Interviewer: The target is an Imm52 family immunity protein from Burkholderia gladioli.

Target sequence: MRRERADESIASLAIWGGQVNQEFGASIEVLACGGDFPDTVTIEVRGAFVDAKKDAVVAIVTRAALEFMPTAISATPKGYEEQQAFDDRPGAGWMLYLPVELTEQQIPEAQELIPVLSPDGEWRLGTIIVSVEDEPFSVDNEAHLMAAHDIEVRLISMDLLPLLAEI

Starting binder sequence: NSSSSSYKVKVVFPEDDSEDYEEKVLESFLALLEEMLKYILKSLEFDIDEGTAIFEFSSREDAEKFLELIRKKFPDVKAELIDN

The predicted pose of the binder on its target:
């Protein structure tokens, strides 16, 4: 909202914290869904509250992982896909779900690793990798971009970031 | 993509002034999302601040079945079919 800023595009500032158009909303892309679902399902989420948006995004990604059993879920502000370290693979962005069990020792670059458990809690379906924990992810924040890129590089080194063409 | 069909169901969650309003809206949204498993969904928009969601389907039949489900199982939620 509202204020013009000389050092940034007017439309791109802190989209998660205010009213936004479709270009600046957050999107959750659910990739390679099982069964008769479309190959990609996109969920656009808008909201003004910092902590509520993180918790909301985590809850939505968790539910999508359980319901669609996807190869990946990428949850990030719009525009991050143009700034990913590897444009032929899913981006880490704010949050990336992969159907693998991960530990902090394997990906020390992640700010948080959230396990996604089966409905009965008996086994782990995968992991949500969070790049920025204490504020909303912004594509205009170089530290946020670097955090996401570091995760992408780590995942590539472990052969865990699939090619989009193979999904 | 090459699909020309789009049928949208707009949902408005109940408003209240409680401090946990957004948590209630989120919980309701997640319950609706859980019910979507048997429908072919193209996309959806969720605005937690406004308490609204728009579910987009490729077929009118799926949109109408979803609308009927909402009215039956979530009577406090307002829902209407929007076809362009």
């Amino acid at each position: 909202m509202r204020r013009e800023r000389a050092d940034e595009s007017i439309a791109s500032l802190a989209i998660w914290g205010g009213q936004v158009n479709q270009e600046f909303g957050a999107s959750i892309e659910v990739l390679a869904c099982g069964g008769d679902f479309p190959d990609t399902v996109t969920i656009e989420v808008r909201g003004a509250f910092v902590d509520a948006k993180k918790d909301a995004v985590v809850a939505i990604v968790t539910r999508a992982a359980l319901e669609f059993m996807p190869t990946a879920i990428s949850a990030t502000p719009k525009g991050y896909e143009e700034q990913q370290a590897f444009d032929d693979r899913p981006g880490a962005g704010w949050m990336l779900y992969l159907p693998v069990e991960l530990t902090e020792q394997q990906i020390p670059e992640a700010q948080e690793l959230i396990p996604v458990l089966s409905p009965d809690g008996e086994w782990r379906l995968g992991t949500i990798i969070v790049s920025v924990e204490d504020e909303p992810f912004s594509v205009d924040n170089e530290a946020h971009l670097m955090a996401a890129h570091d995760i992408e590089v780590r995942l590539i080194s472990m052969d865990l970031l699939p090619l989009l063409a193979e999904i | 993509n090459s699909s020309s069909s789009s049928y949208k169901v707009k949902v408005v969650f109940p408003e209240d002034d409680s401090e946990d309003y957004e948590e209630k809206v989120l919980e309701s949204f997640l319950a609706l999302l859980e019910e979507m498993l048997k429908y072919i969904l193209k996309s959806l928009e969720f605005d937690i601040d406004e308490g609204t969601a728009i579910f987009e389907f490729s077929s009118r039949e799926d949109a109408e079945k979803f609308l009927e489900l909402i009215r039956k199982k979530f009577p406090d939620v307002k829902a209407e079919l929007i076809d362009n």

Designer: Every structure here, and every verdict on whether binding rises, falls or holds, is computed rather than measured.

Interviewer: Is the first swap, F46Y, a neutral change for predicted binding?

Designer: No, it's predicted to be very detrimental. The binder's Phe46 sits on its second strand, hydrogen bonding through its backbone to the target's Glu44 and Arg46 while packing against Val45 and Ile60. With tyrosine, no reliable binding arrangement emerges. The added hydroxyl probably suits that greasy spot poorly.

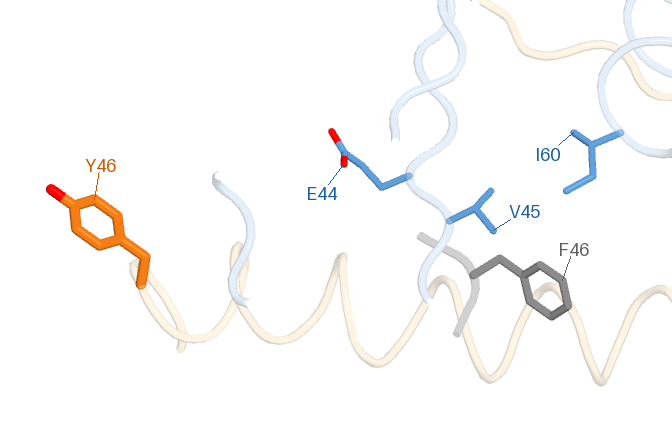
F46Y is overlaid on the earlier pose near the target's Glu44, Val45 and Ile60, with the old side chain gray, the new one orange and target residues blue. The close-ups each come from a single predicted structure, whose polar contacts are dashed; the text counts only contacts that most of the models share.

Interviewer: How does L44I compare with the incumbent, our best design so far, in predicted affinity?

Designer: It outperforms it and becomes the incumbent. On that same strand, both side chains rest on the target's Ile43, and the backbone bonds to Thr42 and Glu44 persist. The contacts therefore don't explain the gain, though isoleucine's branching near the backbone generally favors strands and may steady this one.

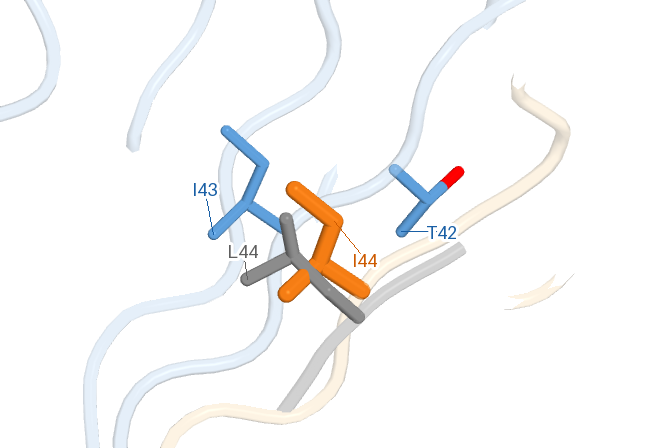
L44I is shown beside the target's Thr42 and Ile43.

Interviewer: Should E22L let the binder engage the target more strongly?

Designer: No, far less strongly, by prediction. Glu22, on the binder's first helix, only grazes the target's Phe49, yet the leucine variant has no dependable pose. So light a contact doesn't account for the loss. Glu22 stays.

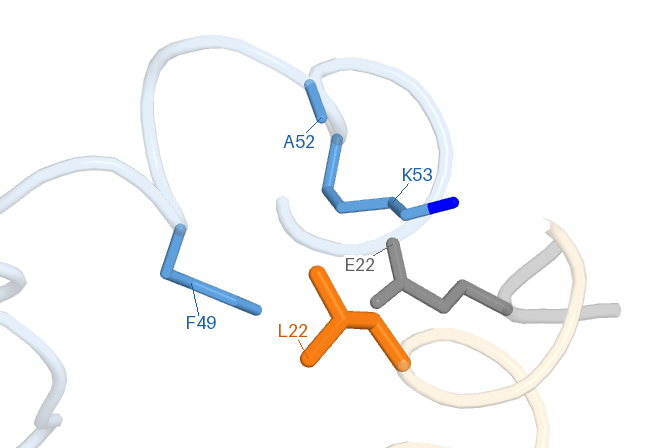
E22L is shown with the target's Phe49, Ala52 and Lys53.

Interviewer: Is L33D predicted to strengthen or weaken binding?

Designer: To weaken it greatly. The binder's Leu33, further along that helix, lies against the target's Ile43 and Arg63. Aspartate might seem a partner for the arginine, but no convincing complex forms. Burying a charge beside Ile43 is probably too costly.

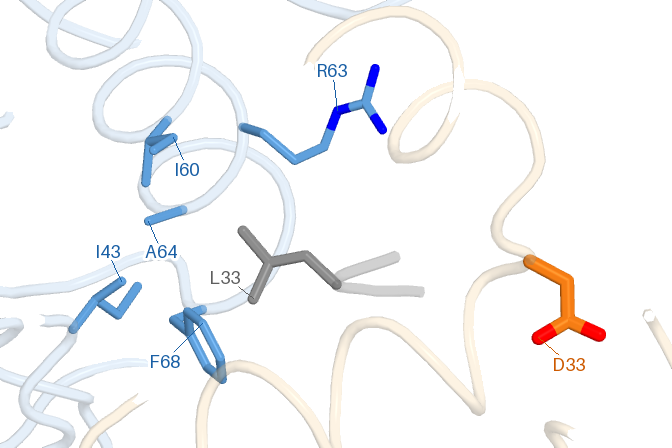
L33D is overlaid on the earlier pose among the target's Ile43, Ile60, Arg63, Ala64 and Phe68.

Interviewer: Can I order I40F/D49S without expecting to lose binding?

Designer: Yes, predicted binding holds about steady, so the incumbent stays. Both swaps are in binder loops. Phe40 reaches the target's Pro38, where Ile40 has no consistent contact in the incumbent. Ser49 keeps the hydrogen bond to the backbone of the target's Ala48 but gives up Asp49's packing on Gly47 and Phe49. The pose shifts, and a gain may be offsetting a loss.

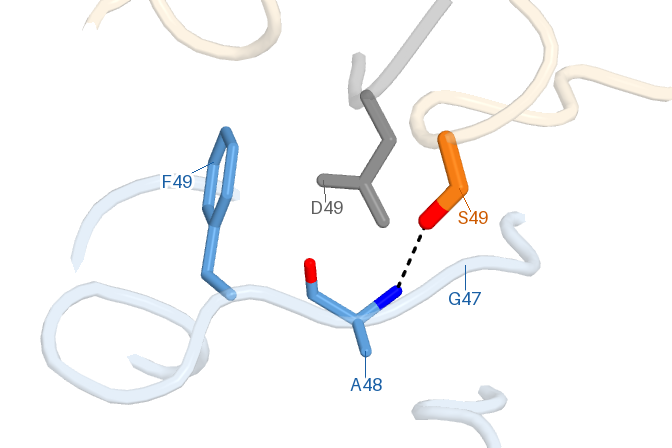
D49S is shown beside the target's Gly47, Ala48 and Phe49.

Interviewer: Is L41A/E45K neutral as far as modelled binding goes?

Designer: No, it's heavily detrimental in the model. The binder's Leu41, in a loop, brushes the target's Thr40 and Val41, while its Glu45, on the strand, brushes Glu44 and Arg46. The variant can't be placed with confidence. Alanine removes hydrophobic bulk and lysine puts a positive charge near Arg46, so either could be responsible.

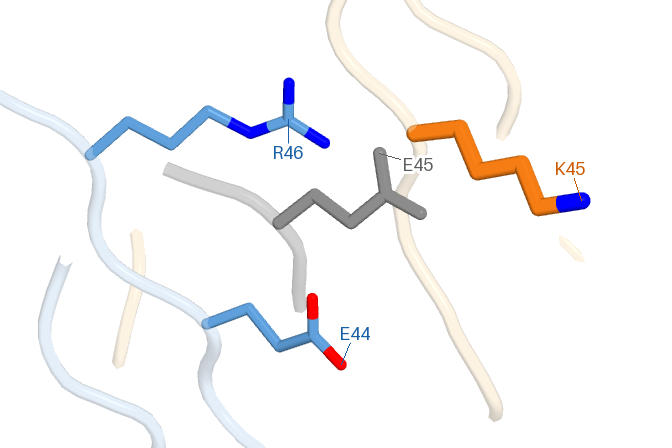
E45K is overlaid on the earlier pose near the target's Glu44 and Arg46.

Interviewer: Where does E34F/F46M stand against the incumbent in computed affinity?

Designer: It falls far short. The binder's helical Glu34 forms a salt bridge with the target's Arg63, despite lying near the like-charged Glu67. Phenylalanine can't make that bridge, and methionine replaces the flat ring that packs on the target's Val45 and Ile60 with a flexible chain. No trustworthy pose results, and this step can't divide the blame.

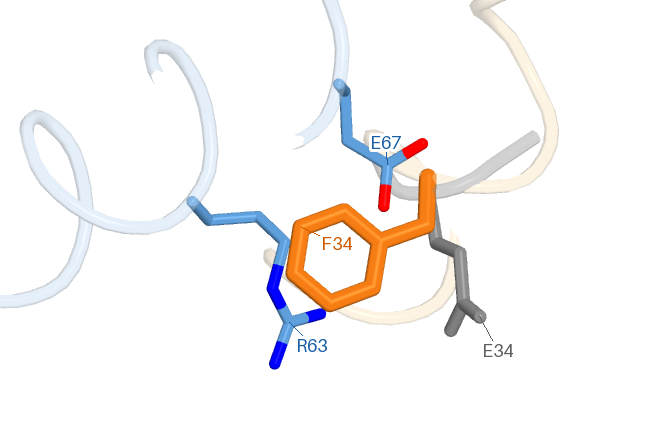
E34F is overlaid on the earlier pose near the target's Arg63 and Glu67.

Interviewer: Is L37K/I82L expected to make the binder engage more strongly?

Designer: Yes, much more strongly in the prediction, and both swaps join the incumbent. The binder's Leu37, on the first helix, packs against the target's Glu67, whereas Lys37 only skims Glu67 and Phe68. A positive charge plausibly suits that acidic neighbor, though no salt bridge appears. Binder position 82, in a loop, has no lasting target contact either way. Since the swaps come together, neither can claim the credit.

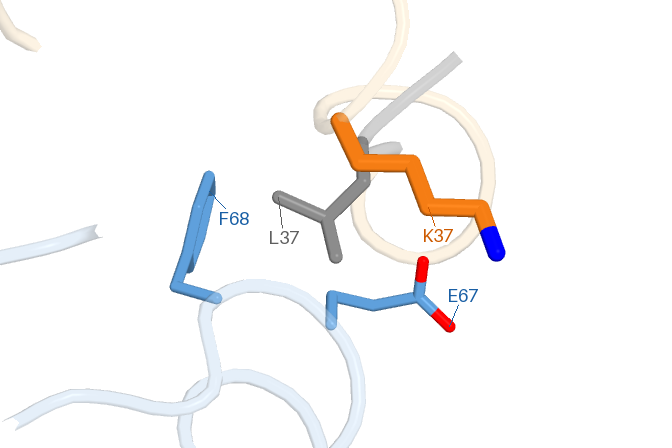
L37K is shown beside the target's Glu67 and Phe68.

Interviewer: Does the prediction have L30F/L41R strengthening or weakening binding?

Designer: Weakening it sharply. The binder's Leu30 nestles against the target's Ala59, Ile60 and Arg63, with a backbone hydrogen bond to Arg63. Phe30 keeps only the packing on Ile60 and Arg63. Arg41 merely grazes the target's Pro38 and Val41, where Leu41 packs on Val41.

The binder shifts. Its Glu22 and Ile48 settle against the target's Phe49, but its Leu26, Phe29 and Leu33 lose Ala56, Ile60 and Arg63, respectively. The larger ring may pry the helix away, though the arginine could contribute.

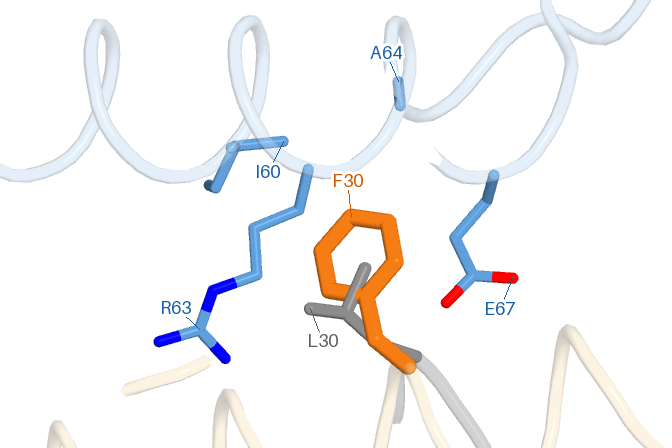
L30F is shown with the old binder laid onto the new pose, near the target's Ile60, Arg63, Ala64 and Glu67.

Interviewer: Could I order S6L and expect to keep binding?

Designer: Yes, binding is predicted to stay about level. Neither serine nor leucine at this loop position near the binder's start touches the target consistently, which probably explains the indifference. The incumbent keeps Ser6.

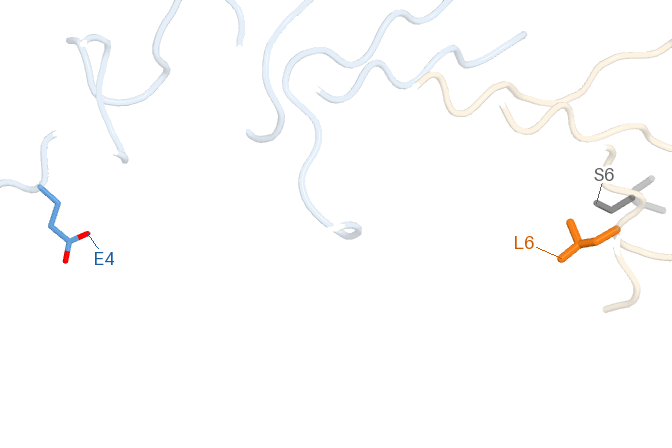
S6L is shown with the target's Glu4.

Interviewer: Does L33K count as neutral for predicted binding?

Designer: No, it's predicted to be severely detrimental. In the present incumbent, Leu33 packs against the target's Phe68 as well as Ile43 and Arg63. Lysine, like aspartate, leaves no credible pose. With both charges faring badly, I infer that this site needs hydrophobic packing.

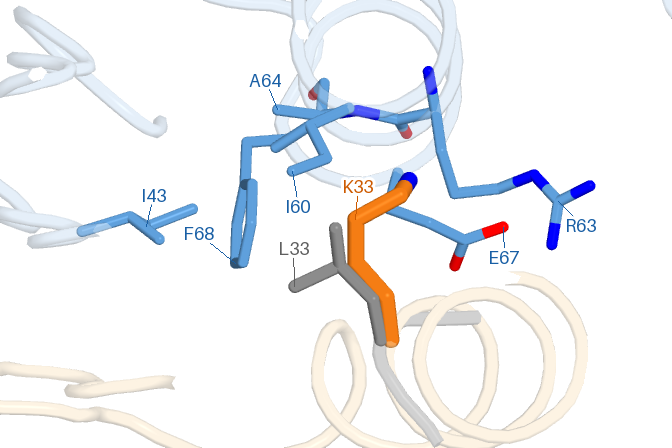
L33K is overlaid on the earlier pose among the target's Ile43, Ile60, Arg63, Ala64, Glu67 and Phe68.

Interviewer: How does the modelled affinity of E35D/M36W compare with the incumbent's?

Designer: It comes out far below. On the binder's helix, Asp35 makes only glancing contact with the target's Glu67, just as Glu35 does. Trp36 keeps Met36's packing on the target's Phe68 and adds Val41, so the contacts don't explain the drop. Tryptophan may be too bulky, or aspartate may unsettle the helix.

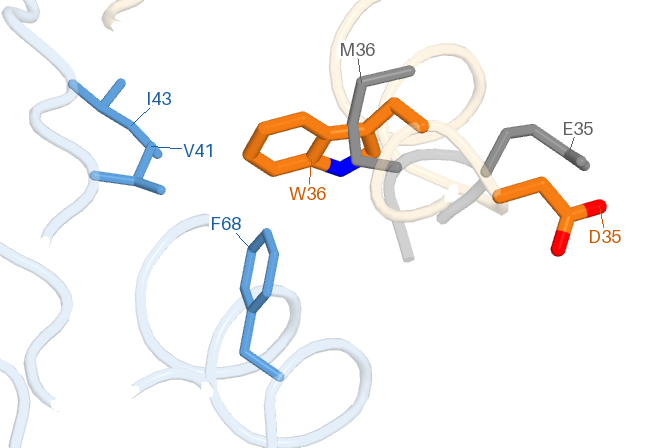
M36W and E35D are shown with the target's Val41, Ile43 and Phe68.

Interviewer: Will I44F give stronger engagement in the model?

Designer: No, predicted engagement is much weaker. The binder's Phe44 touches the target's Val41 as well as Ile43, but loses the backbone bonds to Thr42 and Glu44. The pose moves, and the binder's Lys42 also loses its backbone bond to Thr42, while its Met36 leaves Phe68 and its Leu41 leaves Val41. Leucine and isoleucine both preserve the strand pairing, so the ring seems too large for the space.

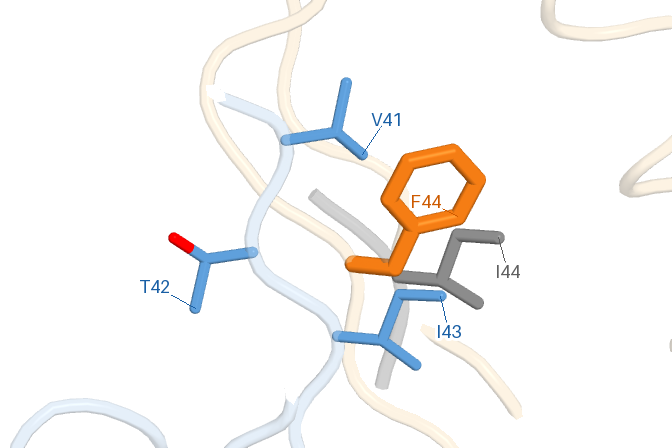
I44F is shown beside the target's Val41, Thr42 and Ile43.

Interviewer: Is K8M/L26T expected to strengthen binding or weaken it?

Designer: It's expected to weaken it, though less drastically than the previous step. Position 8, on the binder's first strand, makes no regular target contact with either residue. On the helix, Leu26 spans the target's Ala56 and Ile60, while the shorter, more polar Thr26 reaches only Ala56. The binder's Phe29 and Glu45 gain packing on Ile43 and Glu44, respectively, but its Lys42 loses the backbone bond to Thr42. Uncovering Ile60 is a plausible cause, although K8M can't be excluded.

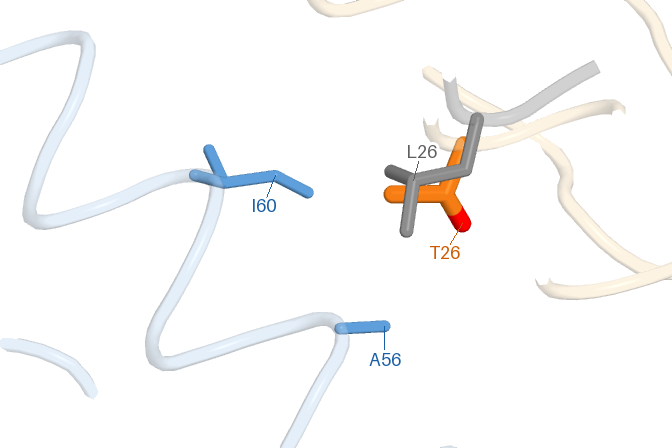
L26T is shown beside the target's Ala56 and Ile60.

Interviewer: Can I order L33V/L41H without a predicted loss of binding?

Designer: No, predicted binding drops steeply. The binder's Val33 keeps the target's Phe68 but loses Ile43 and Arg63, and His41 trades packing on Val41 for faint contact with Pro38 and Thr40. As the pose shifts, the binder's Phe29 slides from Ile60 to Ile43. Its Lys37 and Ile40 pick up Phe68 and Val41, while its Met36 and Ser43 let go of Phe68 and Thr42. Position 33 may need leucine's reach as well as its greasiness, but the histidine clouds that inference.

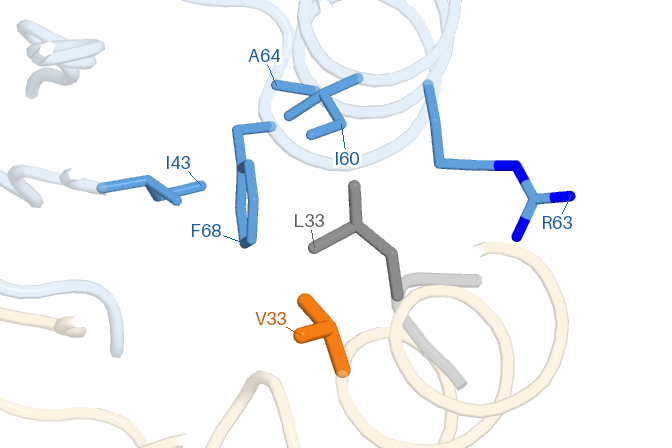
L33V is shown among the target's Ile43, Ile60, Arg63, Ala64 and Phe68.

Interviewer: Is L30E/D47E a neutral change in the binding prediction?

Designer: No, it's computed to be highly detrimental. Glu30 brings a charge to where the binder's Leu30 packs on the target's Ala59, Ile60 and Arg63, and Glu47 lengthens a strand residue that rests on the target's Arg46. The variant finds no well-defined pose. Together with the phenylalanine result, this suggests that position 30 prefers a medium-sized hydrophobic side chain, though neither swap there appears alone.

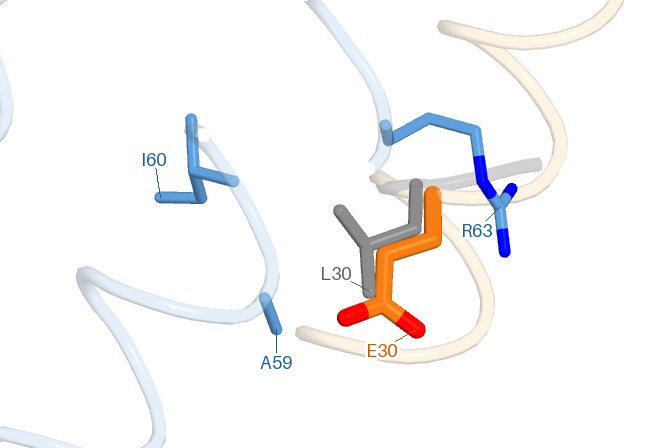
L30E is overlaid on the earlier pose near the target's Ala59, Ile60 and Arg63.

Interviewer: Which design is best overall?

Designer: The incumbent carrying L37K/L44I/I82L. It's predicted to bind far better than the starting design, and its interface is modelled with confidence.

Final binder sequence: NSSSSSYKVKVVFPEDDSEDYEEKVLESFLALLEEMKKYILKSIEFDIDEGTAIFEFSSREDAEKFLELIRKKFPDVKAELLDN

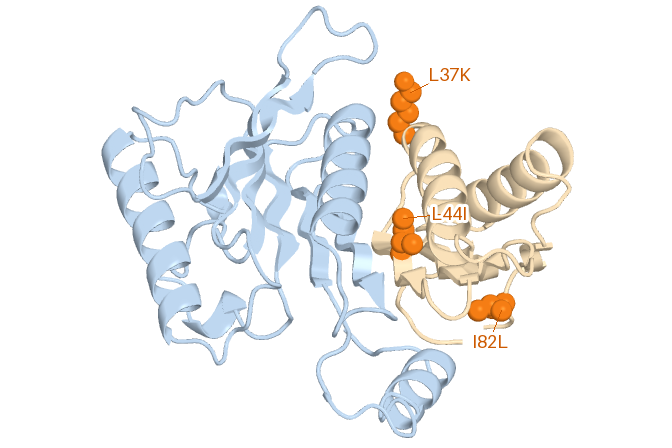
The whole final complex is shown with the target pale blue, the binder pale orange and the side chains that differ from the start as orange spheres.

Interviewer: What does this target want from a binder?

Designer: The predictions favor a paired strand beside a hydrophobic helix face. The binder's Lys42, Ile44, Phe46 and the following Ile48 bond backbone to backbone with the target's Thr42, Glu44 and Arg46. Isoleucine is preferred at binder position 44, over the target's Ile43, and phenylalanine at 46, against Val45 and Ile60.

On the helix, they favor leucines at 26, 30 and 33, which join Phe29 and Met36 in covering the target's Ala56, Ala59, Ile60, Arg63, Ile43 and Phe68. The binder's Leu41 adds packing on Val41. Charges fit around this core, with the binder's Glu34 bridging to Arg63 and its Glu45 to Arg46. Lys37 near the target's Glu67 is favored too, at least alongside Leu82.

The clearest things to avoid are a charge at binder position 33, a hydroxyl on the ring at 46, an aromatic ring at 44 and, for unclear reasons, leucine at 22. Paired swaps also caution against shrinking Leu26 or Leu33 and against replacing Leu30 or Leu41. In these models, an added contact is a poor trade when it disturbs the strand pairing or the seating of the helix.